Our target is the YjbR protein from Curtobacterium, or possibly one domain of it. The site we are looking at is built from strands and their adjoining loops, with positively charged arginines alongside hydrophobic side chains.

Here is the target: MPREITILGPTLVGDAEFRPAAAAVDPGIGLRLVRGGLVGRFTDADGRFVATVQHPRRVRSVTEVRRLLPDLTELPPEAEGGGWWWTDVLVPLHDDAGSVGTALAEAIADHAHAALSTQDGGPR

The binder is an antibody Fv, and it starts out like this: VH: QVQLQQSGPRLVRPSQTLSLTCAISGDSISDNRYAWSWIRQSPSRGLEWLGRTYYHKSFSNDYAVSVKSRITVNPDTSRNQFTLQLNSVTPEDTALYYCAREGITPSGDVLDYWGQGTLVTVSS VL: QSALTQPASVSGSPGQSITISCTGTSSDKVNIESASWYQQHPDKAPKVLLYDVSERASGVSSRFSGSKSGNTASLTISGLQAEDQADYHCSSSKNDDEIVFGGGTKLTVL

Structure prediction before any mutation:
């Protein structure tokens, strides 16, 4: 299973978070939007995929968040209007691509003032 | 558990429109984590992806270049189903037709649930 | 015309390992960045085995493994069993939007 990373926070992540996050990790990181913007695919300077980001969705149930993200002992600030923005990030488990993808997810979460939860299917 | 149940006529005359329906249970056609696809299979051409429908703000479609001028995929949220229409058929459109759910992975797409298949014969 | 090239057939004996290749064609400019593999028994719909090159779908035996080197993806079946006799299809993406398939490989278990 690929590493599944959840970014949970007050901000609907988009270009305002993606661009500075990518620049902080590696300026050579590119982003392609597919499926009308539902999916973003990040690549390194050599064109290798390092992360796939799904369009954020709104979640309002504290019970579901605690059930699905048990590693978050403290929840981040809520978005305006209550609840959180939930962004799914898929990263490769292997090698440098997985490391870059993880660093990118961390940088995105930092710029979004969000918490980050990692759900790992175990070693490959 | 997701199931895809196909229906539609099995014999179509040349120049007419092939029309097939795929009913979804266990998931919603408007679940934006997935796309809903049609694939066909023939001895001469193997498996051939025809197109997809997906929800992002509204329903959109992507079609294979080879059939783009003749194909329509129509979602129906009230019945939780989607239809394939292929216009102006010829005997070369004789194939086993499948619908499938299309998931997103870190670097690509996966067809994780398939309908049972419908053999459509185009003949006088 | 498949955008992905697979051998038409492969064979093996029980207990052996076999490998099925899937190569992107230069004429279609298909660079395999990702690959999925499907198993299809006679009169059945295809069933996903692997996605994202090497990730096994739920319930798929660890005897099935995948790899990629350059523009070629590979499916390896170890400990070959009679039930592995089936058709195997690889898939990838073309133009970031279209799913494309290989021509399929018939595996015979002798």
């Amino acid at each position: 299973m690929p590493r599944e990373i959840t970014i949970l926070g007050p901000t609907l992540v988009g270009d305002a978070e993606f661009r500075p996050a990518a620049a902080a990790v590696d300026p050579g990181i590119g982003l392609r939007l597919v499926r009308g913007g539902l999916v973003g695919r990040f690549t390194d300077a050599d064109g290798r995929f390092v992360a796939t980001v799904q369009h954020p969705r709104r979640v309002r149930s504290v019970t579901e968040v605690r059930r699905l993200l048990p590693d978050l002992t403290e929840l981040p600030p809520e978005a305006e209007g209550g609840g959180w923005w939930w962004t799914d990030v898929l990263v490769p488990l292997h090698d440098d691509a997985g490391s870059v993808g993880t660093a990118l997810a961390e940088a995105i979460a930092d710029h979004a003032h969000a918490a980050l939860s990692t759900q790992d299917g175990g070693p490959r | 558990q997701v199931q895809l149940q196909q229906s539609g006529p099995r014999l179509v005359r040349p120049s007419q429109t092939l029309s097939l329906t795929c009913a979804i249970s266990g998931d919603s056609i408007s679940d934006n984590r997935y796309a809903w696809s049609w694939i066909r299979q023939s001895p001469s051409r193997g498996l051939e992806w025809l197109g997809r429908t997906y929800y992002h703000k509204s329903f959109s479609n992507d079609y294979a270049v080879s059939v783009k001028s003749r194909i329509t995929v129509n979602p129906d949220t009230s019945r939780n189903q989607f239809t394939l229409q292929l216009n102006s058929v010829t005997p070369e459109d004789t194939a086993l037709y499948y619908c499938a759910r299309e998931g997103i992975t870190p670097s690509g797409d996966v067809l994780d649930y398939w309908g049972q298949g419908t053999l459509v014969t185009v003949s006088s | 015309q498949s955008a992905l090239t697979q051998p038409a057939s492969v064979s093996g004996s029980p207990g052996q390992s076999i490998t099925i290749s899937c190569t992107g064609t230069s004429s279609d400019k298909v660079n395999i960045e990702s690959a999925s593999w499907y198993q299809q028994h006679p009169d059945k719909a295809p069933k996903v085995l692997l996605y994202d090159v090497s990730e096994r779908a739920s319930g798929v035996s660890s005897r099935f493994s995948g790899s990629k080197s350059g523009n070629t993806a590979s499916l390896t079946i170890s400990g070959l069993q009679a039930e592995d006799q089936a058709d195997y299809h690889c898939s990838s993406s073309k133009n970031d939007d279209e799913i494309v398939f290989g021509g399929g490989t018939k595996l015979t278990v002798l």

Every structure and effect on binding here is a computed estimate, and none has been measured. Residues are numbered sequentially along each chain, not by an antibody scheme. Binder residues carry the label VH or VL; unlabelled ones belong to the target.

At the outset, CDR-H3 reaches R35, R41 and the area around L90, while CDR-H2 meets the stretch from R35 to L38. VL touches R32, F49 and the target's N-terminus.

## Step 1: VH P106A

The VH P106A variant is predicted to be a better binder than the start. Like proline, alanine at this CDR-H3 position makes a backbone hydrogen bond to T52 and rests against L90 and V91, but it trades P2 for P92. Elsewhere, VL E33 leaves R32 and F49, and VL N31 takes over at F49. Removing the ring may let the loop settle more comfortably. We carry this mutation forward.

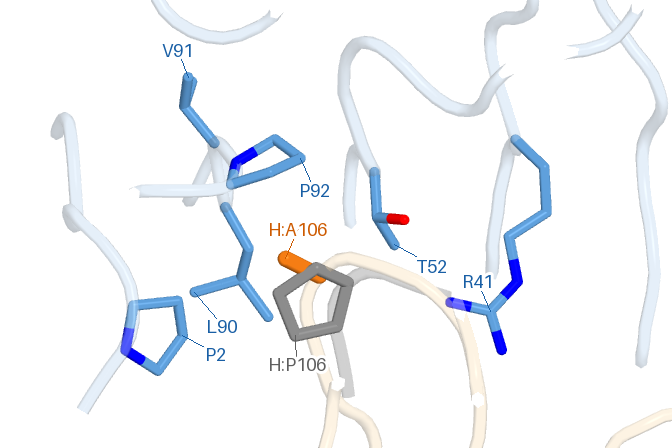
VH P106A near T52, L90 and P92, with the old side chain gray, the new one orange and target residues blue. Each close-up shows one of several predicted models, with close polar atoms joined by dashes; some don't hold up in repeat predictions, and the text doesn't count them.

## Step 2: VH S107Q

For VH S107Q, we expect essentially no change in affinity. Serine already touches F49; glutamine also hydrogen-bonds to its backbone and reaches P92. The cost of ordering a longer polar side chain may cancel those additions. We keep serine.

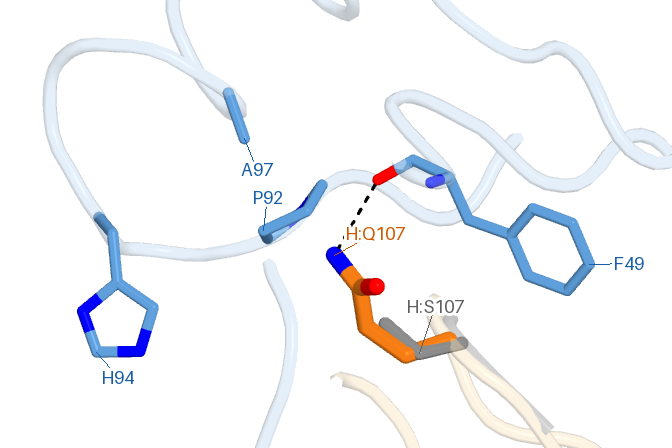
VH S107Q with the target's F49 and P92.

## Step 3: VL S54T

If VL S54T is tested, it should come out about level with the best design so far. This CDR-L2 serine only grazes H94, and threonine finds no lasting contact, so there is probably little at stake here. Serine stays.

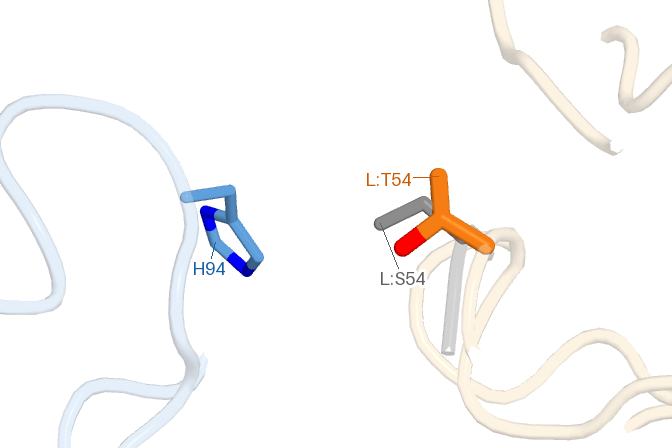
VL S54T with the target's H94.

## Step 4: VH A106W

VH A106W is modelled as a worse binder than the best design so far. Tryptophan retains T52, L90 and P92, loses V91, and adds P2, F49 and a backbone hydrogen bond to R41. Those contacts alone don't explain the decline, though the broad, rigid ring may be awkward to accommodate. We stay with alanine.

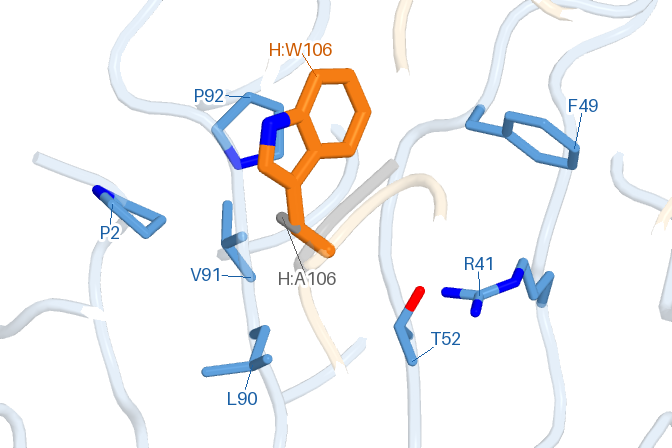
VH A106W among the target's P2, F49, L90 and P92.

## Step 5: VH G108A

For VH G108A, the prediction is a large loss in affinity. This CDR-H3 glycine makes a backbone hydrogen bond to R41. With alanine, the binder cannot be placed reliably, so we have no new contacts to read. Perhaps the loop needs backbone angles that favor glycine, or lacks room for a methyl group. Glycine stays.

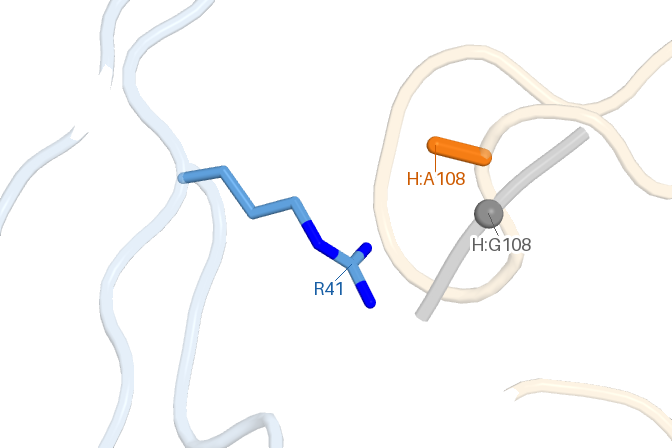
VH G108A with the target's R41.

## Step 6: VH A35P

Put to the test, VH A35P should come out ahead of the best design so far. In CDR-H1, alanine only brushes the target's R35, whereas proline sits against L38. VH R33 now meets R57, despite their like charges, and VH H56 presses against G36. Meanwhile, VH S107 and VL N31 leave F49, and VH D109 loses its salt bridge to R41. Proline may both steady the loop and supply useful hydrophobic surface. We carry it forward with VH P106A.

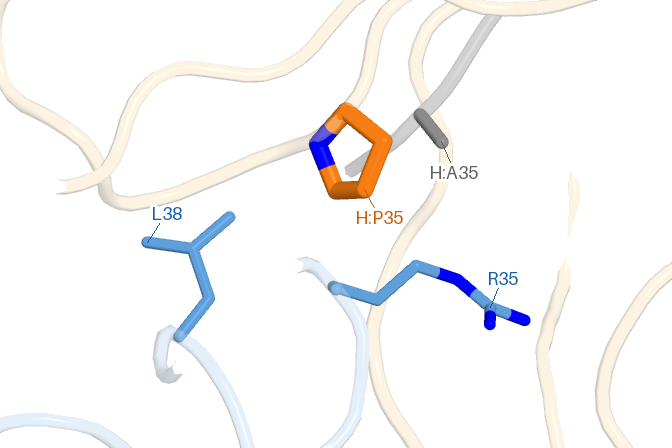
VH A35P with the target's R35 and L38.

## Step 7: VH D109Y

The VH D109Y variant is predicted to bind far worse than the best design so far. This CDR-H3 aspartate forms a salt bridge with R35; tyrosine lies against that arginine but cannot balance its charge. Other contacts shift too, with VH S107 regaining F49 and VH P35 losing L38. The negative charge probably matters, especially with VH R52 also near R35. We keep aspartate.

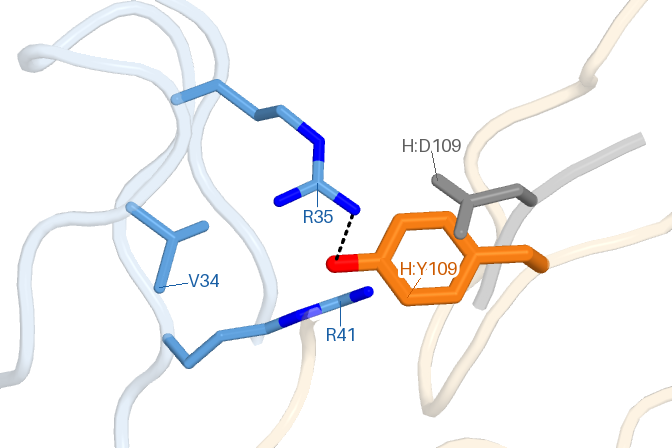
VH D109Y with the target's V34, R35 and R41.

## Step 8: VL D96F

VL D96F brings a large loss in computed affinity. From CDR-L3, aspartate forms salt bridges with R32, R35 and R41, plus a backbone hydrogen bond to R35. Phenylalanine replaces these with packing against R32, R41, T43 and F49, while CDR-H1 loses contacts with R57 and L38. An aromatic ring seems a poor substitute for an acid amid these arginines, and aspartate stays.

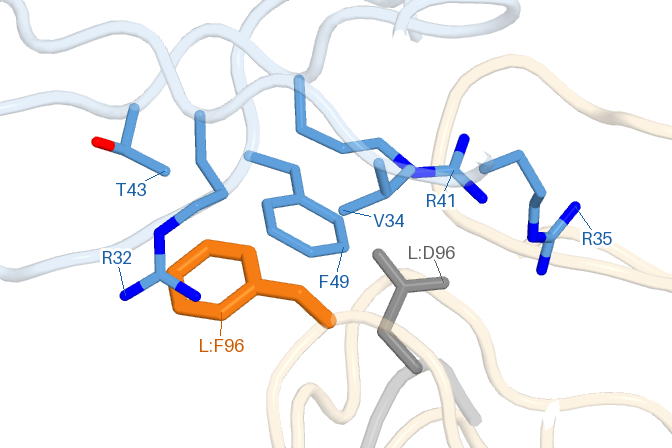
VL D96F among the target's R32, R35, R41 and F49.

## Step 9: VH I104L

In a test, VH I104L should fall far behind the best design so far. Isoleucine in this part of CDR-H3 touches V39 and Q54. Leucine keeps Q54 but swaps V39 for L90. The backbone hydrogen bond from VH T105 to R41 and the salt bridge from VL D96 to R35 disappear, although VH D109 regains R41. Since the side chains are isomers, the likely issue is where they branch. We keep isoleucine.

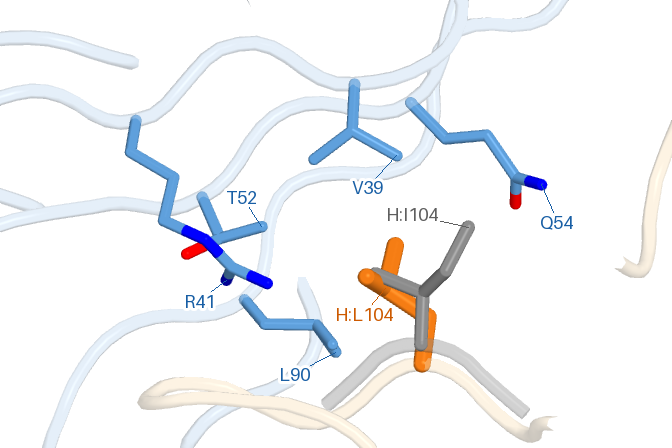
VH I104L with the target's V39, Q54 and L90.

## Step 10: VH A106K

VH A106K is modelled as a much worse binder than the best design so far. Lysine preserves alanine's contacts with T52, L90 and P92, adding P2 and a backbone hydrogen bond to R41. But it finds no salt bridge, and placing an unpaired positive charge in hydrophobic surroundings near an arginine is probably costly. We set it aside.

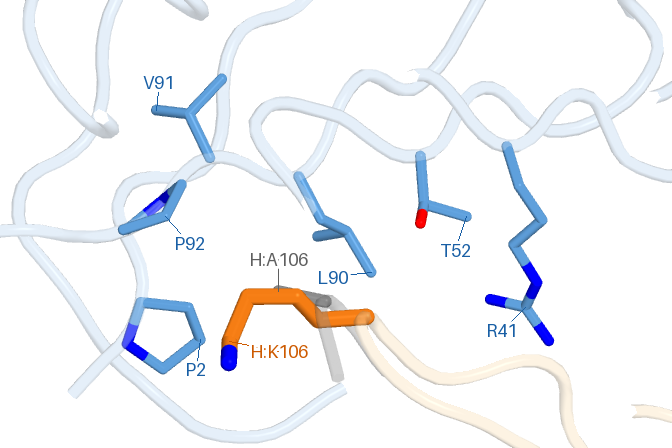
VH A106K among the target's P2, R41, L90 and P92.

## Step 11: VH H56F

With VH H56F, predicted affinity is about unchanged. At this CDR-H2 position, either ring lies against G36, G37, L38 and H55. That suggests the flat surface matters more than histidine's nitrogens. Histidine remains.

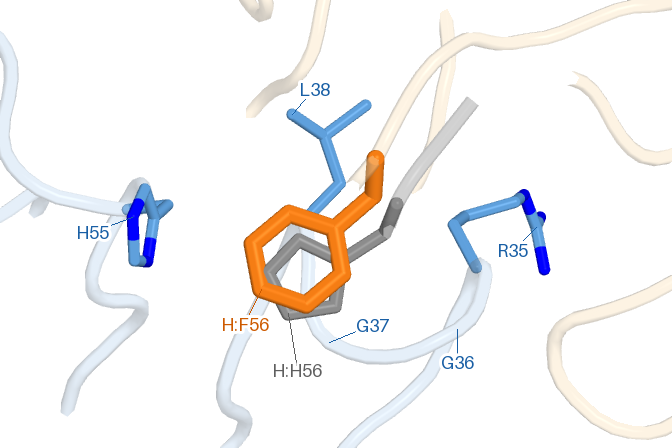
VH H56F with the target's G36, G37, L38 and H55.

## Step 12: VH A106L

If we test VH A106L, it should finish ahead of the best design so far. Leucine keeps T52, L90 and P92, extends to F49, A51 and V91, and adds a backbone hydrogen bond to R41. Around it, VH S107 returns to F49, VH H56 hydrogen-bonds to the G36 backbone, and VL E33 pairs with R32 again. VL D96 gives up its salt bridges to R35 and R41.

Tryptophan and lysine also make the R41 bond, so the likelier explanation is fit. Leucine covers the hydrophobic patch without tryptophan's bulk, lysine's charge or proline's backbone constraint. We carry it forward in place of alanine.

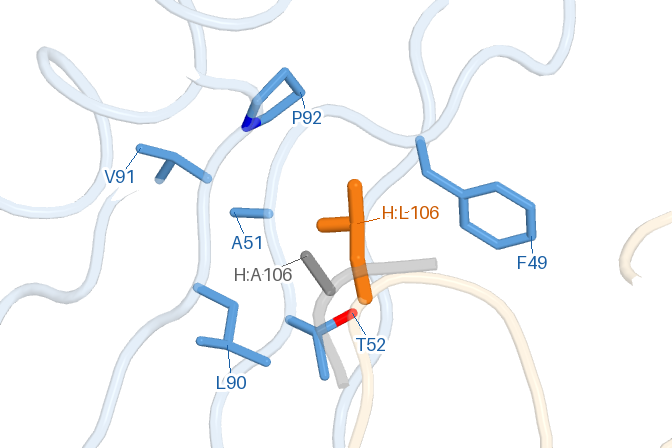
VH A106L among the target's F49, A51, L90, V91 and P92.

## Step 13: VH S107D

We expect VH S107D to bind worse than the best design so far. Both side chains touch F49, so the contacts offer no clear reason. Aspartate may pay for shedding water beside the ring without gaining a charged partner. We keep serine.

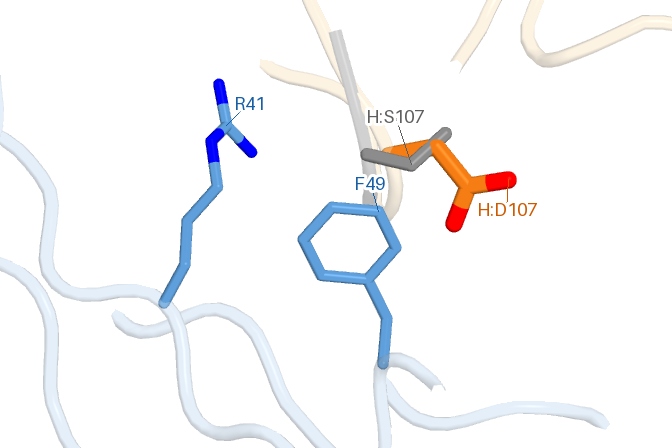
VH S107D with the target's R41 and F49.

## Step 14: VL E33S

For VL E33S, the computed result is a loss in affinity. This CDR-L1 glutamate forms a salt bridge with R32, while the short, neutral serine has no stable hold on the target. VL N95 picks up a backbone hydrogen bond to R32, and R35 gains a salt bridge with VL D96 while losing the one with VH E102. The rearrangement apparently fails to make up for the missing charge, and glutamate stays.

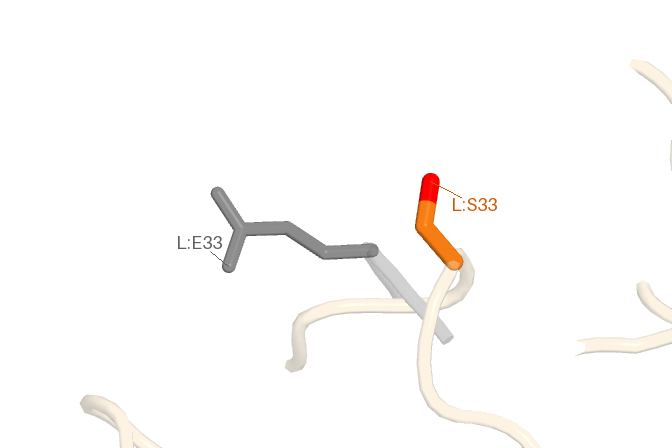
VL E33S, with the old binder laid onto the new pose and no target residue close enough to draw.

## Step 15: VH N32T

If tested, VH N32T should land far behind the best design so far. This CDR-H1 asparagine only skims L38, and threonine is just as lightly engaged with H55, P56 and R57. Its neighbors change more: VH R33 loses its backbone hydrogen bond to Q54, VH P35 leaves L38, and VH H56 switches its hydrogen bond from G36 to H55. Asparagine may therefore support a loop shape that branched threonine disturbs. We keep asparagine.

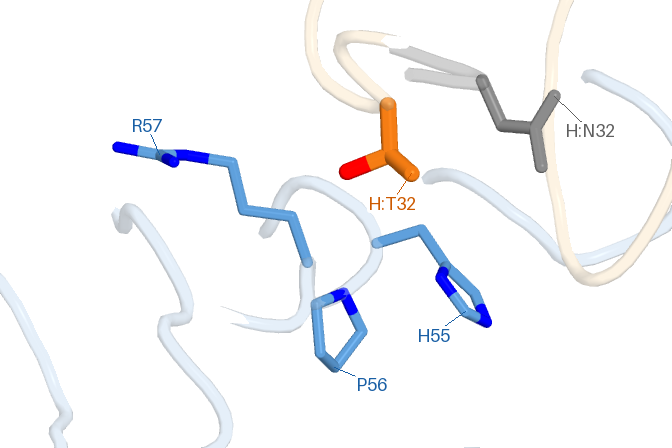
VH N32T with the target's H55, P56 and R57.

## The final design

The best design overall carries VH A35P and VH P106L relative to the start, and is predicted to bind far better than that starting design.

Here is its sequence: VH: QVQLQQSGPRLVRPSQTLSLTCAISGDSISDNRYPWSWIRQSPSRGLEWLGRTYYHKSFSNDYAVSVKSRITVNPDTSRNQFTLQLNSVTPEDTALYYCAREGITLSGDVLDYWGQGTLVTVSS VL: QSALTQPASVSGSPGQSITISCTGTSSDKVNIESASWYQQHPDKAPKVLLYDVSERASGVSSRFSGSKSGNTASLTISGLQAEDQADYHCSSSKNDDEIVFGGGTKLTVL

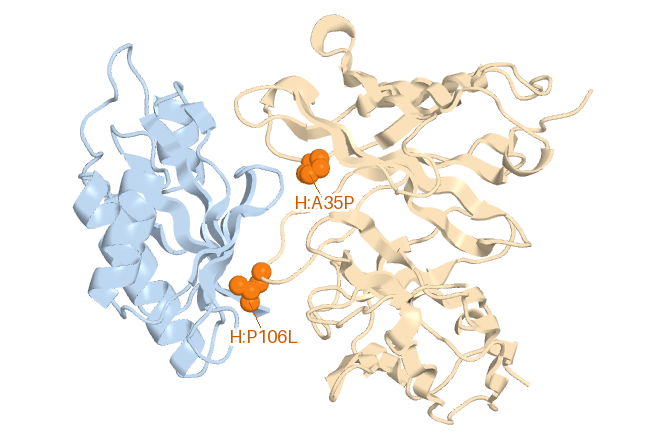
The final complex, with the target pale blue, the binder pale orange and the side chains that differ from the start as orange spheres.

So what does this target want from a binder? At its arginines, the predictions favor well-placed acids: VH D109, alongside VH E102, at R35, and VL E33 and VL D96 at R32. On the patch formed by F49, A51 and L90 to P92, they favor a medium-sized aliphatic side chain, leucine, at VH 106. Nearby, they prefer isoleucine at VH 104, against V39.

They also favor residues that appear to shape the loops: VH G108 beside R41, and VH N32 and VH P35 near L38. There is more latitude at VH 56, which accepts histidine or phenylalanine, and at VH 107 and VL 54, which tolerate the neutral polar swaps we have seen.

What the predictions advise against is removing paired acids, putting a very bulky or positive side chain at VH 106, and adding an acid at VH 107. And at VH 32, VH 104 and VH 108, even a mutation that looks conservative can be costly in predicted affinity.